# Substitutions in a nanobody designed against a Streptomyces DUF3558 protein

The target was a DUF3558 domain-containing protein from Streptomyces.

Target sequence: MQKTRVTHLRASFGVLVAAALALSAGCSKGDDPDKRSARQVCGGISEQSAQALESVADTKDFTSTVNTSRFELPATLSDELDGKASAKRHLLCRIEPHNVINAQRIGITFEVLQEMPPPKDRRLKGNSHYKAGLRAEASDLGADIFFKCVRDGEVEGKAPIIKTSYSYWPPRGLIYQEGNMRLVNDIAYRLAQQLSCLKSSGLTPAMPPEE

Starting nanobody, numbered sequentially along the chain: QVQLVESGGGLVQAGGSLRLSCAASGLSSSTNAMAWFRRAPGKEREFVAAIDGKKKDIYYADSVKGRFTISRDHAKNTVSLQMNSLRPEDTAVYYCAAFELDEDDDFDPFPYLDYWGQGTRVTVSA

Modelled complex:
């Protein structure tokens, strides 16, 4: 039940915890154990993705809900991949600018699809398009990659699709659509590895070429 | 059909003021945020200001804070941007945007659908 957006109350919560820990003997400056650089969010992203994140957030310090290279996956995932459960959007990682008033909402999600959705007409907003997976598209508010996920060792049949989405609201700095794509590709690649479907995904860690 | 039409652009001297307006039609009741973006010649698009209608959360880029004011008239589905103390670096095409945000229970809203106007040109001369 934390639906309240409290831009001017945020400072109150952080001060109490940090003050208690700062009195320990042998402390160095910057004792907030939750603070992460942009490179460290979501278990690590590339330097170029980190620069894009810093630009969009207009800050260098963050927290994130995932601090290891392994994502926590929903218990329903196998059933969703097999088409036996309703698809649902799942949070992979939430990123928060650290000590920023009116903090943005930044996150990466995924969803299992049984077929590709029709393309939206995004030409009106000036989206950019990339060669990765089945479809890769960046906008001023994030990026999406769709990839085919046939798990290693499974016989090819109906191939589910993973949609990985990076999004933020609102942007605060310069918008860099190439950077949005690089960041979602970093995460999508790691997700495909963890799902054992990297081969069918066609994803690589390299920045996707623009179409 | 959703349509966003910007107006109020033009030529103005540095230190001057302009008021941009965006008239929206065809928006659904689930549309709960409106924003202004800008693109200067040869540069990437930049966020300017946003208003999140449900909680009246207002956001500004640091470069315009204190000089620009966003406001929304819910009855007329319009959003306005009052731009004061204009500088040559404010020269850009200004775009209105509207968003349907996902307000599902466990996450802060993310934009699912977005609508954009064609833009209105603002030129600030020295």
């Amino acid at each position: 039940m934390q639906k309240t957006r409290v831009t001017h109350l945020r400072a109150s919560f952080g001060v109490l915890v940090a003050a208690a820990l700062a009195l320990s003997a042998g402390c160095s400056k910057g004792d907030d154990p939750d603070k992460r650089s942009a490179r460290q969010v979501c278990g690590g992203i590339s330097e170029q993705s980190a620069q894009a994140l810093e630009s969009v957030a207009d800050t260098k310090d963050f927290t994130s809900t995932v601090n290891t290279s392994r994502f926590e996956l929903p218990a329903t995932l196998s059933d969703e991949l097999d088409g036996k459960a309703s698809a649902k959007r799942h949070l992979l990682c939430r990123i928060e600018p650290h000590n920023v008033i009116n903090a943005q909402r930044i996150g990466i999600t995924f969803e299992v699809l049984q077929e590709m959705p029709p393309p939206k007409d995004r030409r009106l907003k000036g989206n950019s398009h990339y060669k990765a997976g089945l479809r890769a598209e960046a906008s001023d508010l994030g990026a999406d990659i769709f990839f085919k996920c046939v798990r290693d060792g499974e016989v090819e049949g109906k191939a589910p699709i993973i949609k990985t989405s990076y999004s933020y609201w609102p942007p605060r700095g310069l918008i860099y659509q190439e950077g949005n794509m690089r960041l979602v590709n970093d995460i999508a690649y790691r997700l495909a590895q963890q799902l054992s479907c990297l081969k069918s995904s066609g994803l690589t860690p390299a920045m996707p070429p623009e179409e | 059909q959703v349509q966003l039409v910007e107006s109020g652009g033009g030529l103005v001297q540095a230190g001057g003021s302009l008021r941009l307006s965006c008239a929206a039609s065809g928006l659904s009741s689930s549309t709960n945020a409106m924003a202004w973006f800008r693109r200067a010649p040869g540069k990437e698009r930049e966020f300017v200001a946003a208003i999140d209608g449900k909680k009246k959360d207002i956001y500004y880029a640091d470069s315009v804070k204190g000089r620009f004011t966003i406001s929304r008239d819910h009855a007329k589905n319009t959003v306005s941007l009052q731009m004061n103390s204009l500088r040559p670096e404010d020269t850009a095409v200004y775009y209105c945007a509207a968003f349907e945000l996902d307000e599902d229970d466990d996450f802060d809203p993310f934009p699912y659908l977005d609508y954009w106007g064609q833009g209105t040109r603002v030129t600030v001369s020295a």

Nothing was measured experimentally; all structures and outcomes described here were computed predictions.

## 1. F99→I and P109→V

Together, the CDR3 substitutions F99→I and P109→V were predicted to improve binding over the starting design. I99 lay against target L141 and W169, as the phenylalanine had, while V109 only grazed target R105 and W169 where the proline had rested on R105. Elsewhere, binder F37 gained contact with target D140, and binder F107 with target R89. The benefit may have been indirect and could not be assigned to either substitution. Both were carried forward.

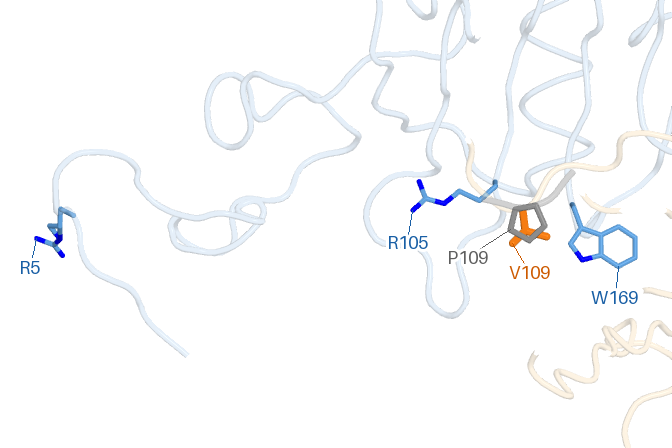
P109→V beside target R105 and W169, with the old side chain gray, the new one orange and target residues blue. These views use one predicted model apiece and draw its polar contacts as dashes; the text counts only contacts that most of the models share.

## 2. L101→I, D108→I, L113→K and Y115→F

With L101→I, D108→I, L113→K and Y115→F in CDR3, predicted binding was essentially unchanged, and the set was dropped. I101 preserved the contact with target W169. Position 108 lost its salt bridge to target R105 but lay against R105 and I106, while binder R45 gained a backbone hydrogen bond to target I175, perhaps in compensation. Neither K113 nor F115 engaged the target consistently.

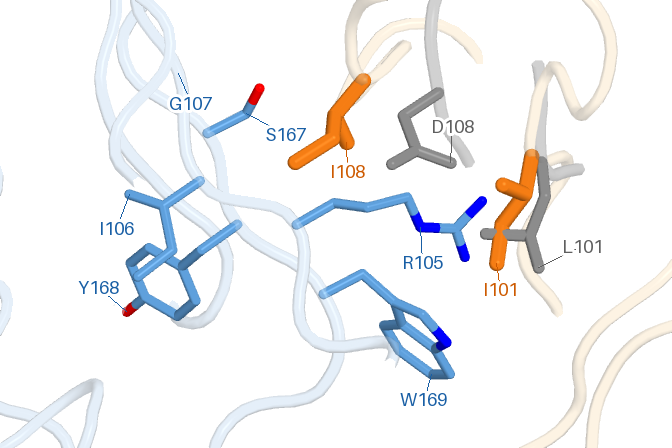
D108→I and L101→I near target R105, I106 and W169, with the old binder superimposed on the new pose.

## 3. I99→V

The CDR3 substitution I99→V ranked about level with the best design so far and was not kept. Valine, one carbon smaller, still reached target W169 but no longer L141, suggesting that this position's contact with L141 was dispensable.

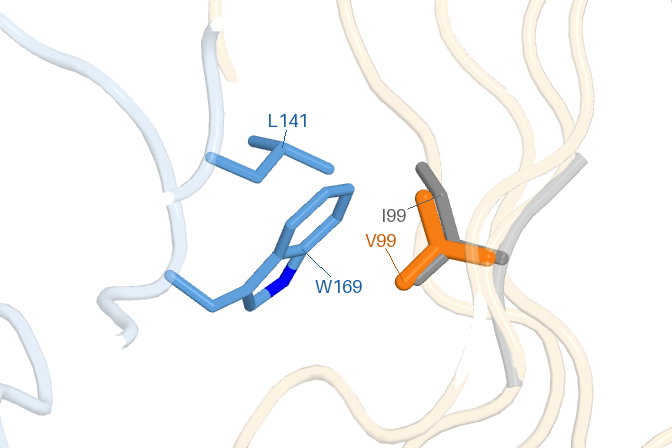
I99→V beside target L141 and W169.

## 4. Y59→E, D106→P, P111→L and L113→F

Combining Y59→E in CDR2 with D106→P, P111→L and L113→F in CDR3 was predicted to impair binding severely. Previously, Y59 had rested on target P170, D106 had made a backbone hydrogen bond to target R94, and P111 had fitted against target L141, Y168 and W169; L113 had no lasting partner. The discarded variant could not be placed reliably on the target, so the cause remained unresolved.

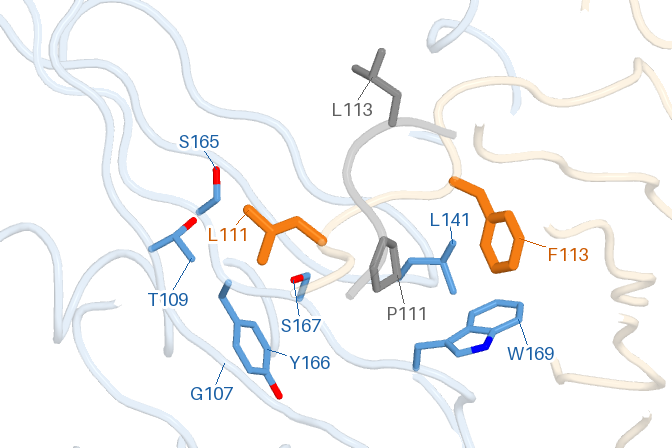
P111→L and L113→F near target L141, S167 and W169, with the variant superimposed on the earlier pose.

## 5. V109→L, P111→Y, L113→R and D114→G

Predicted binding held roughly steady after V109→L, P111→Y, L113→R and D114→G in CDR3, and none was retained. Tyrosine lost the proline's contacts with target L141, Y168 and W169, L109 and R113 had no stable partners, and G114 merely brushed target L124. New contacts from binder E46 to target L174 and binder F110 to target S167 may have offset the losses.

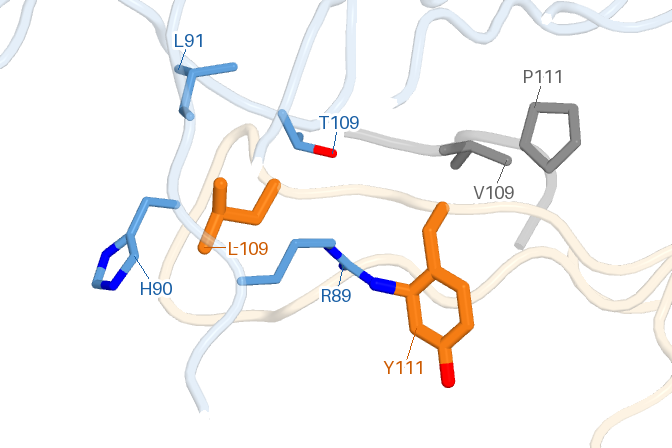
P111→Y and V109→L with target R89, H90, L91 and T109, the old binder overlaid on the new pose.

## 6. Y115→W

Y115→W, at the end of CDR3, scored on a par with the best design so far and was set aside. The larger ring exchanged a glancing contact with target R122 for one with L124, consistent with a peripheral position. Binder R45 and E46 gained contacts with target I175 and L174, respectively, without evident benefit.

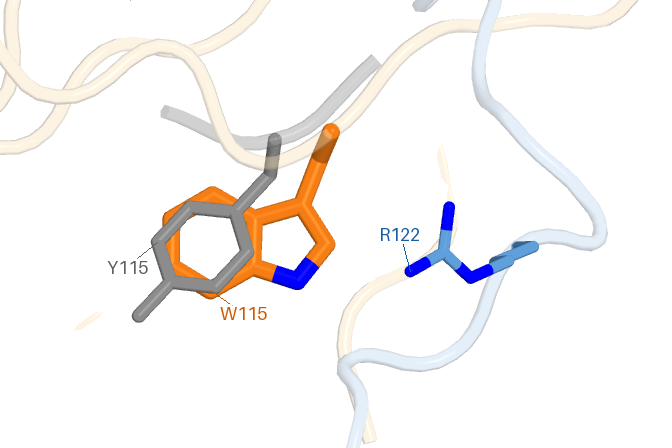
Y115→W beside target R122.

## 7. D108→G and P111→T

The CDR3 pair D108→G and P111→T left predicted binding about the same and was not adopted. Glycine removed the salt bridge to target R105, and threonine kept only a faint touch on target L141. The nanobody shifted, and its framework residues R45, E46 and D62 engaged target I175, L174 and R172, possibly making up the difference.

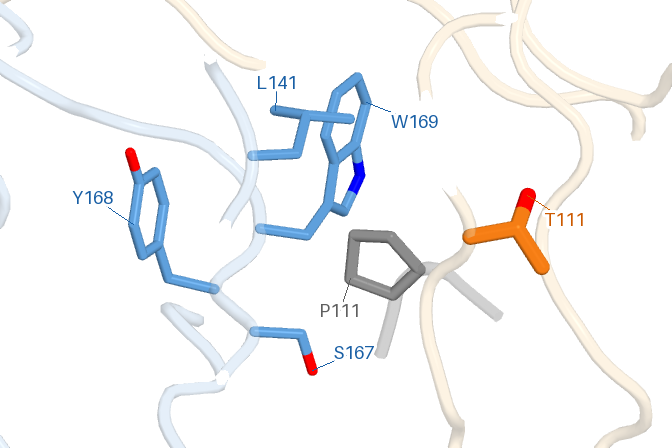
P111→T near target L141, S167, Y168 and W169.

## 8. D52→M, D102→P, D108→Q and Y115→Q

A variant with D52→M in CDR2 and D102→P, D108→Q and Y115→Q in CDR3 ranked lower and was rejected. Methionine met target W169 more fully than aspartate had, but the pose moved and all three CDR3 positions lost contact. Two salt bridges disappeared, from D102 to target R89 and from D108 to target R105. Since removing D108 had been tolerated in other combinations, losing both acids on this basic surface was a plausible, though unisolated, cause.

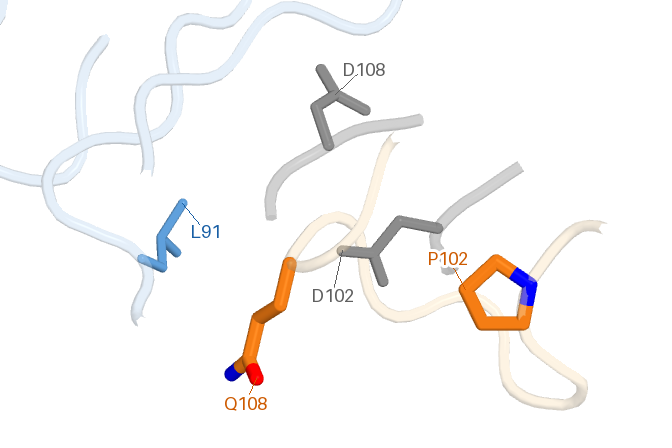
D108→Q and D102→P with target L91, the old binder overlaid on the new pose.

## 9. A50→R

Predicted binding was sharply reduced by the single CDR2 substitution A50→R, which was discarded. The alanine methyl group had sat directly against target W169, and with arginine no dependable binding arrangement emerged. A long, charged side chain probably could not fit beside the tryptophan.

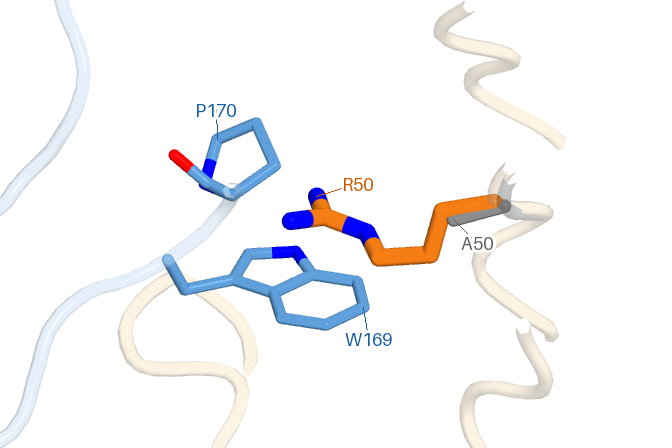
A50→R beside target W169 and P170, with the variant superimposed on the earlier pose.

## 10. D108→G, F110→G, Y112→F and D114→P

D108→G, F110→G, Y112→F and D114→P in CDR3 made little difference to the ranking and were not kept. In a shifted pose, the glycines gave up the salt bridge to target R105 and the ring contacts with target R105, I106 and G107. F112 left target R89 for A143 and D144, adding a backbone hydrogen bond to target S139, while P114 settled on target L141. Gains and losses apparently balanced.

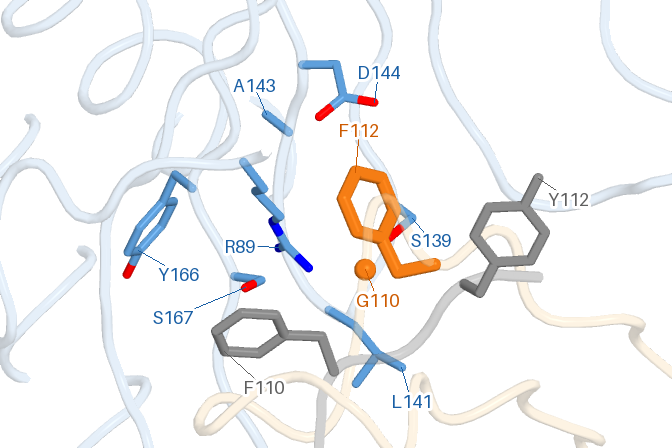
Y112→F and F110→G near target R89, S139, A143 and S167, with the old binder superimposed on the new pose.

## 11. F110→G, P111→T, L113→S and D114→L

The CDR3 set F110→G, P111→T, L113→S and D114→L scored close to the best design so far, which stayed in place. G110 formed a backbone hydrogen bond to target S167, S113 a hydrogen bond to target K120, and L114 a nonpolar contact with target L141. Against these gains, the close fit of binder F110 and P111 was lost, and binder F107 traded target R89 and T109 for R94.

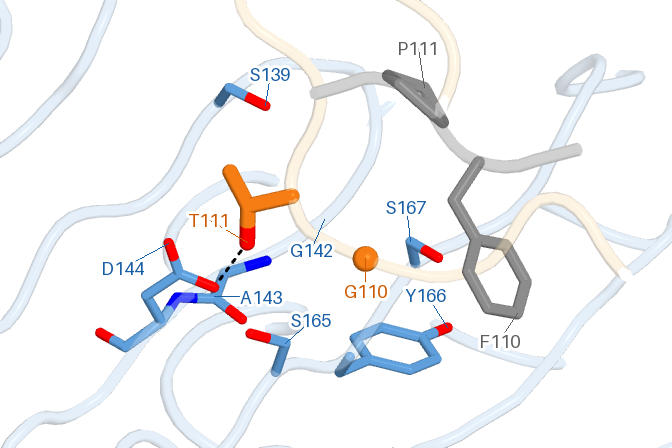
P111→T and F110→G near target D144, S165 and S167, the old binder overlaid on the new pose.

## 12. D114→L

On its own, D114→L in CDR3 was predicted to improve binding, and it was carried forward. Aspartate had only skimmed target R122 and L141, whereas leucine lay against L141, a nonpolar neighbour that it probably suited better. Binder R45, E46 and D62 also engaged target I175, L174 and R172, although the F37 and F107 contacts gained in step 1 disappeared. The accompanying substitutions in step 11 had presumably masked the benefit.

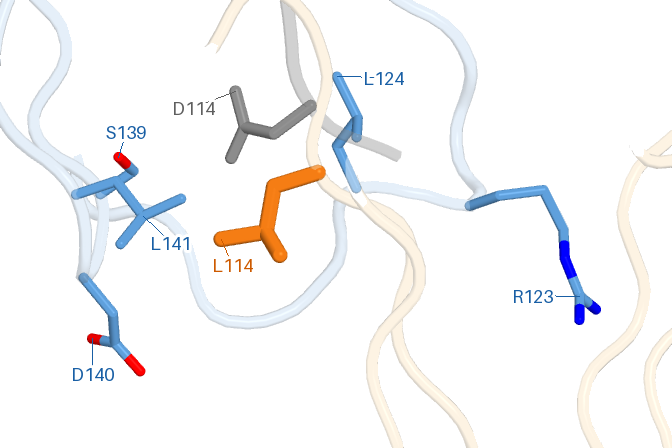
D114→L near target L124, D140 and L141.

## 13. L101→V and D106→Y

With L101→V and D106→Y in CDR3, the design scored below the best so far and was dropped. The pose shifted, the shorter valine no longer reached target W169, and tyrosine lost the aspartate's slight contacts with target L91 and R94. Isoleucine at 101 had kept W169 in step 2, so side-chain reach may have mattered, but the two effects were not separated.

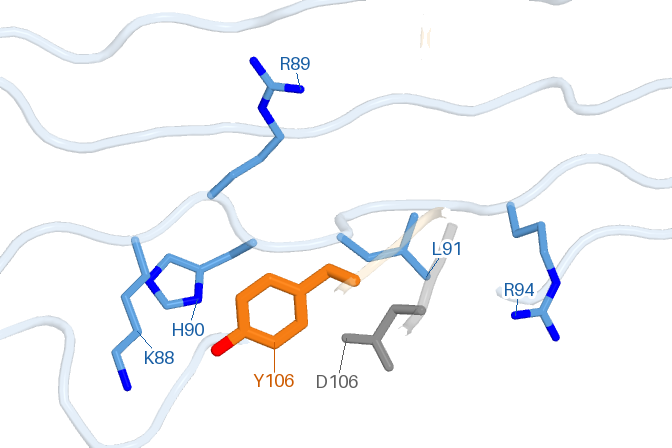
D106→Y near target K88, R89, L91 and R94.

## 14. Y59→L and F107→Q

Y59→L in CDR2 with F107→Q in CDR3 was predicted to impair binding, and neither was retained. Leucine maintained the contact with target P170. Glutamine replaced light contacts to target L91, R94 and R105 with a backbone hydrogen bond to R105, which binder F110 now also touched. These contacts did not explain the decline.

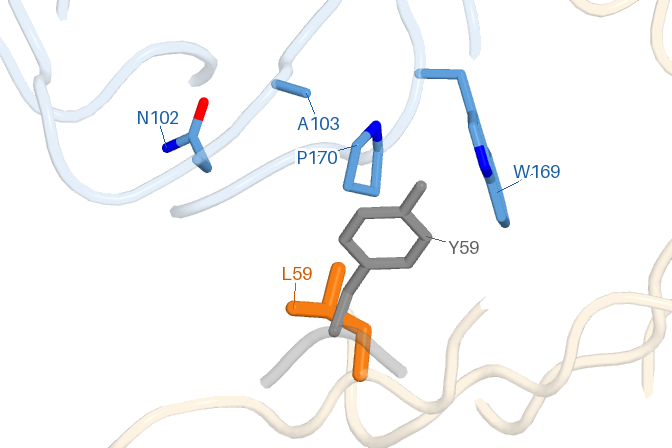
Y59→L near target W169 and P170.

## 15. I58→T and F107→D

Pairing I58→T in CDR2 with F107→D in CDR3 ranked worse, so the best design so far stood. Position 58 had no persistent target contact before or after. D107 made a backbone hydrogen bond to target R105 rather than a salt bridge, and binder L101 came away from target W169, a loss that may have contributed.

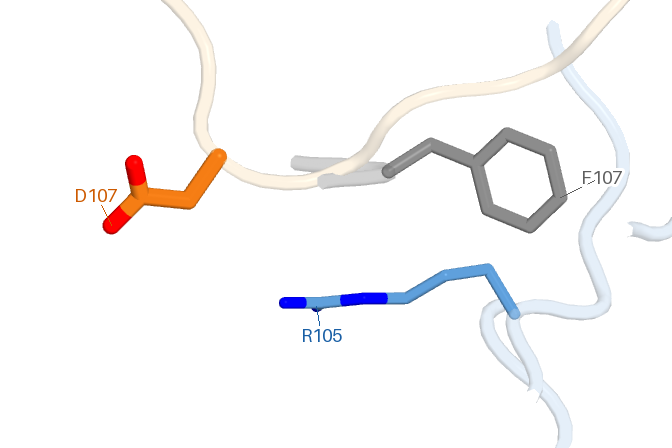
F107→D beside target R105, with the old binder superimposed on the new pose.

## 16. Y59→R, D102→L, F107→P and F110→W

Predicted binding was greatly reduced by Y59→R in CDR2 together with D102→L, F107→P and F110→W in CDR3, and the set was rejected. R59 still met target P170 but brought positive charge near target R172, and L102 lost the salt bridge to target R89. Binder L101 parted from target W169, and binder P111 from target L141 and Y168. These costs seemingly outweighed backbone hydrogen bonds from P107 and W110 to target R105 and S167.

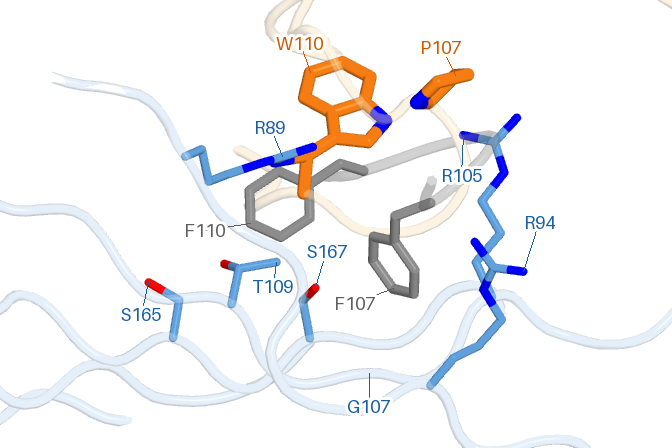
F110→W and F107→P near target R89, R105 and S167.

## 17. E103→F, F107→T, F110→P and P111→T

The CDR3 combination E103→F, F107→T, F110→P and P111→T ranked far higher and was adopted. Where glutamate had lacked a partner, F103 lay against target R105 and W169, both of which suit an aromatic ring. T107 met target H90, L91 and T109 and made a backbone hydrogen bond to target R94. P110 fitted against target R105, S167, Y168 and W169, with a backbone hydrogen bond to S167, taking over much of binder P111's site as T111 moved to target R89.

Binder V109 and Y112 also gained contacts, although D102 lost its salt bridge. The loop appeared to have reseated as a whole, and no single substitution could be credited.

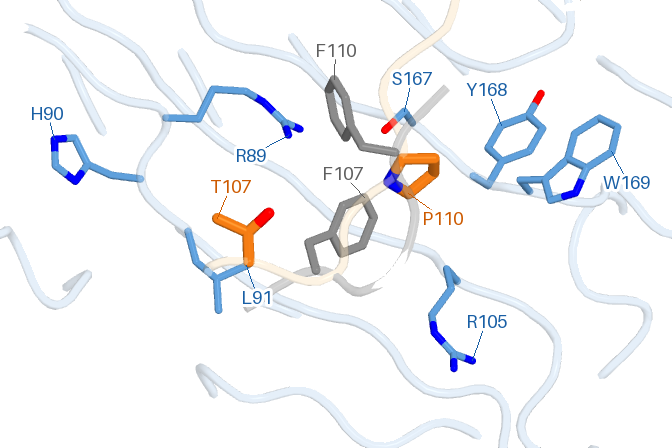
F110→P and F107→T near target H90, L91, R105, S167 and W169.

## The resulting design and what the predictions favored

The best design overall carried F99→I, E103→F, F107→T, P109→V, F110→P, P111→T and D114→L. It ranked far above the start, with a confidently predicted interface.

Final sequence: QVQLVESGGGLVQAGGSLRLSCAASGLSSSTNAMAWFRRAPGKEREFVAAIDGKKKDIYYADSVKGRFTISRDHAKNTVSLQMNSLRPEDTAVYYCAAIELDFDDDTDVPTYLLYWGQGTRVTVSA

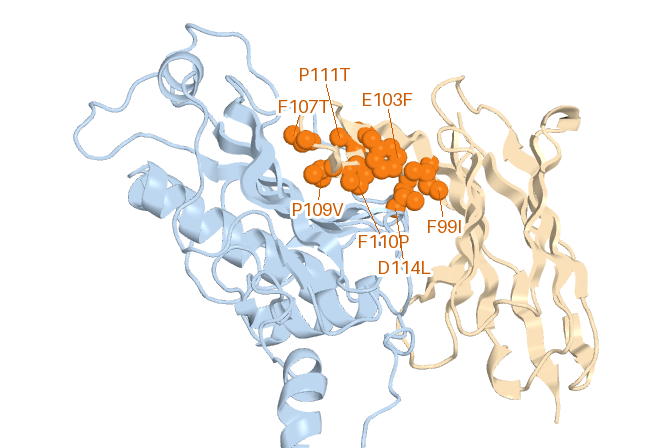
The whole final complex, with the target pale blue, the binder pale orange and side chains differing from the start as orange spheres.

The predictions favored nonpolar cover around target W169, supplied by small binder residues at 33 and 50, aliphatic ones at 99 and 101, and, as part of a combined change, F103 and P110. Leucine at 114, against target L141, was the only improvement isolated to one substitution. Binder Y59 and framework residues F37 and E44 to F47 held the target loop from P170 to Y176.

Around this core, the favored design largely matched charges: binder D104, D106 and D108 paired with target R89, K88 and R105, and binder R45 with target D140. Position 107 seemed to depend on context, since threonine belonged to the best combination while glutamine, aspartate and proline appeared in poorer ones.

The predictions most clearly disfavored a long, charged residue at binder position 50. Less certainly, because the evidence came from combined substitutions, they argued against replacing Y59, shortening L101 or stripping several acidic residues from the binder at once.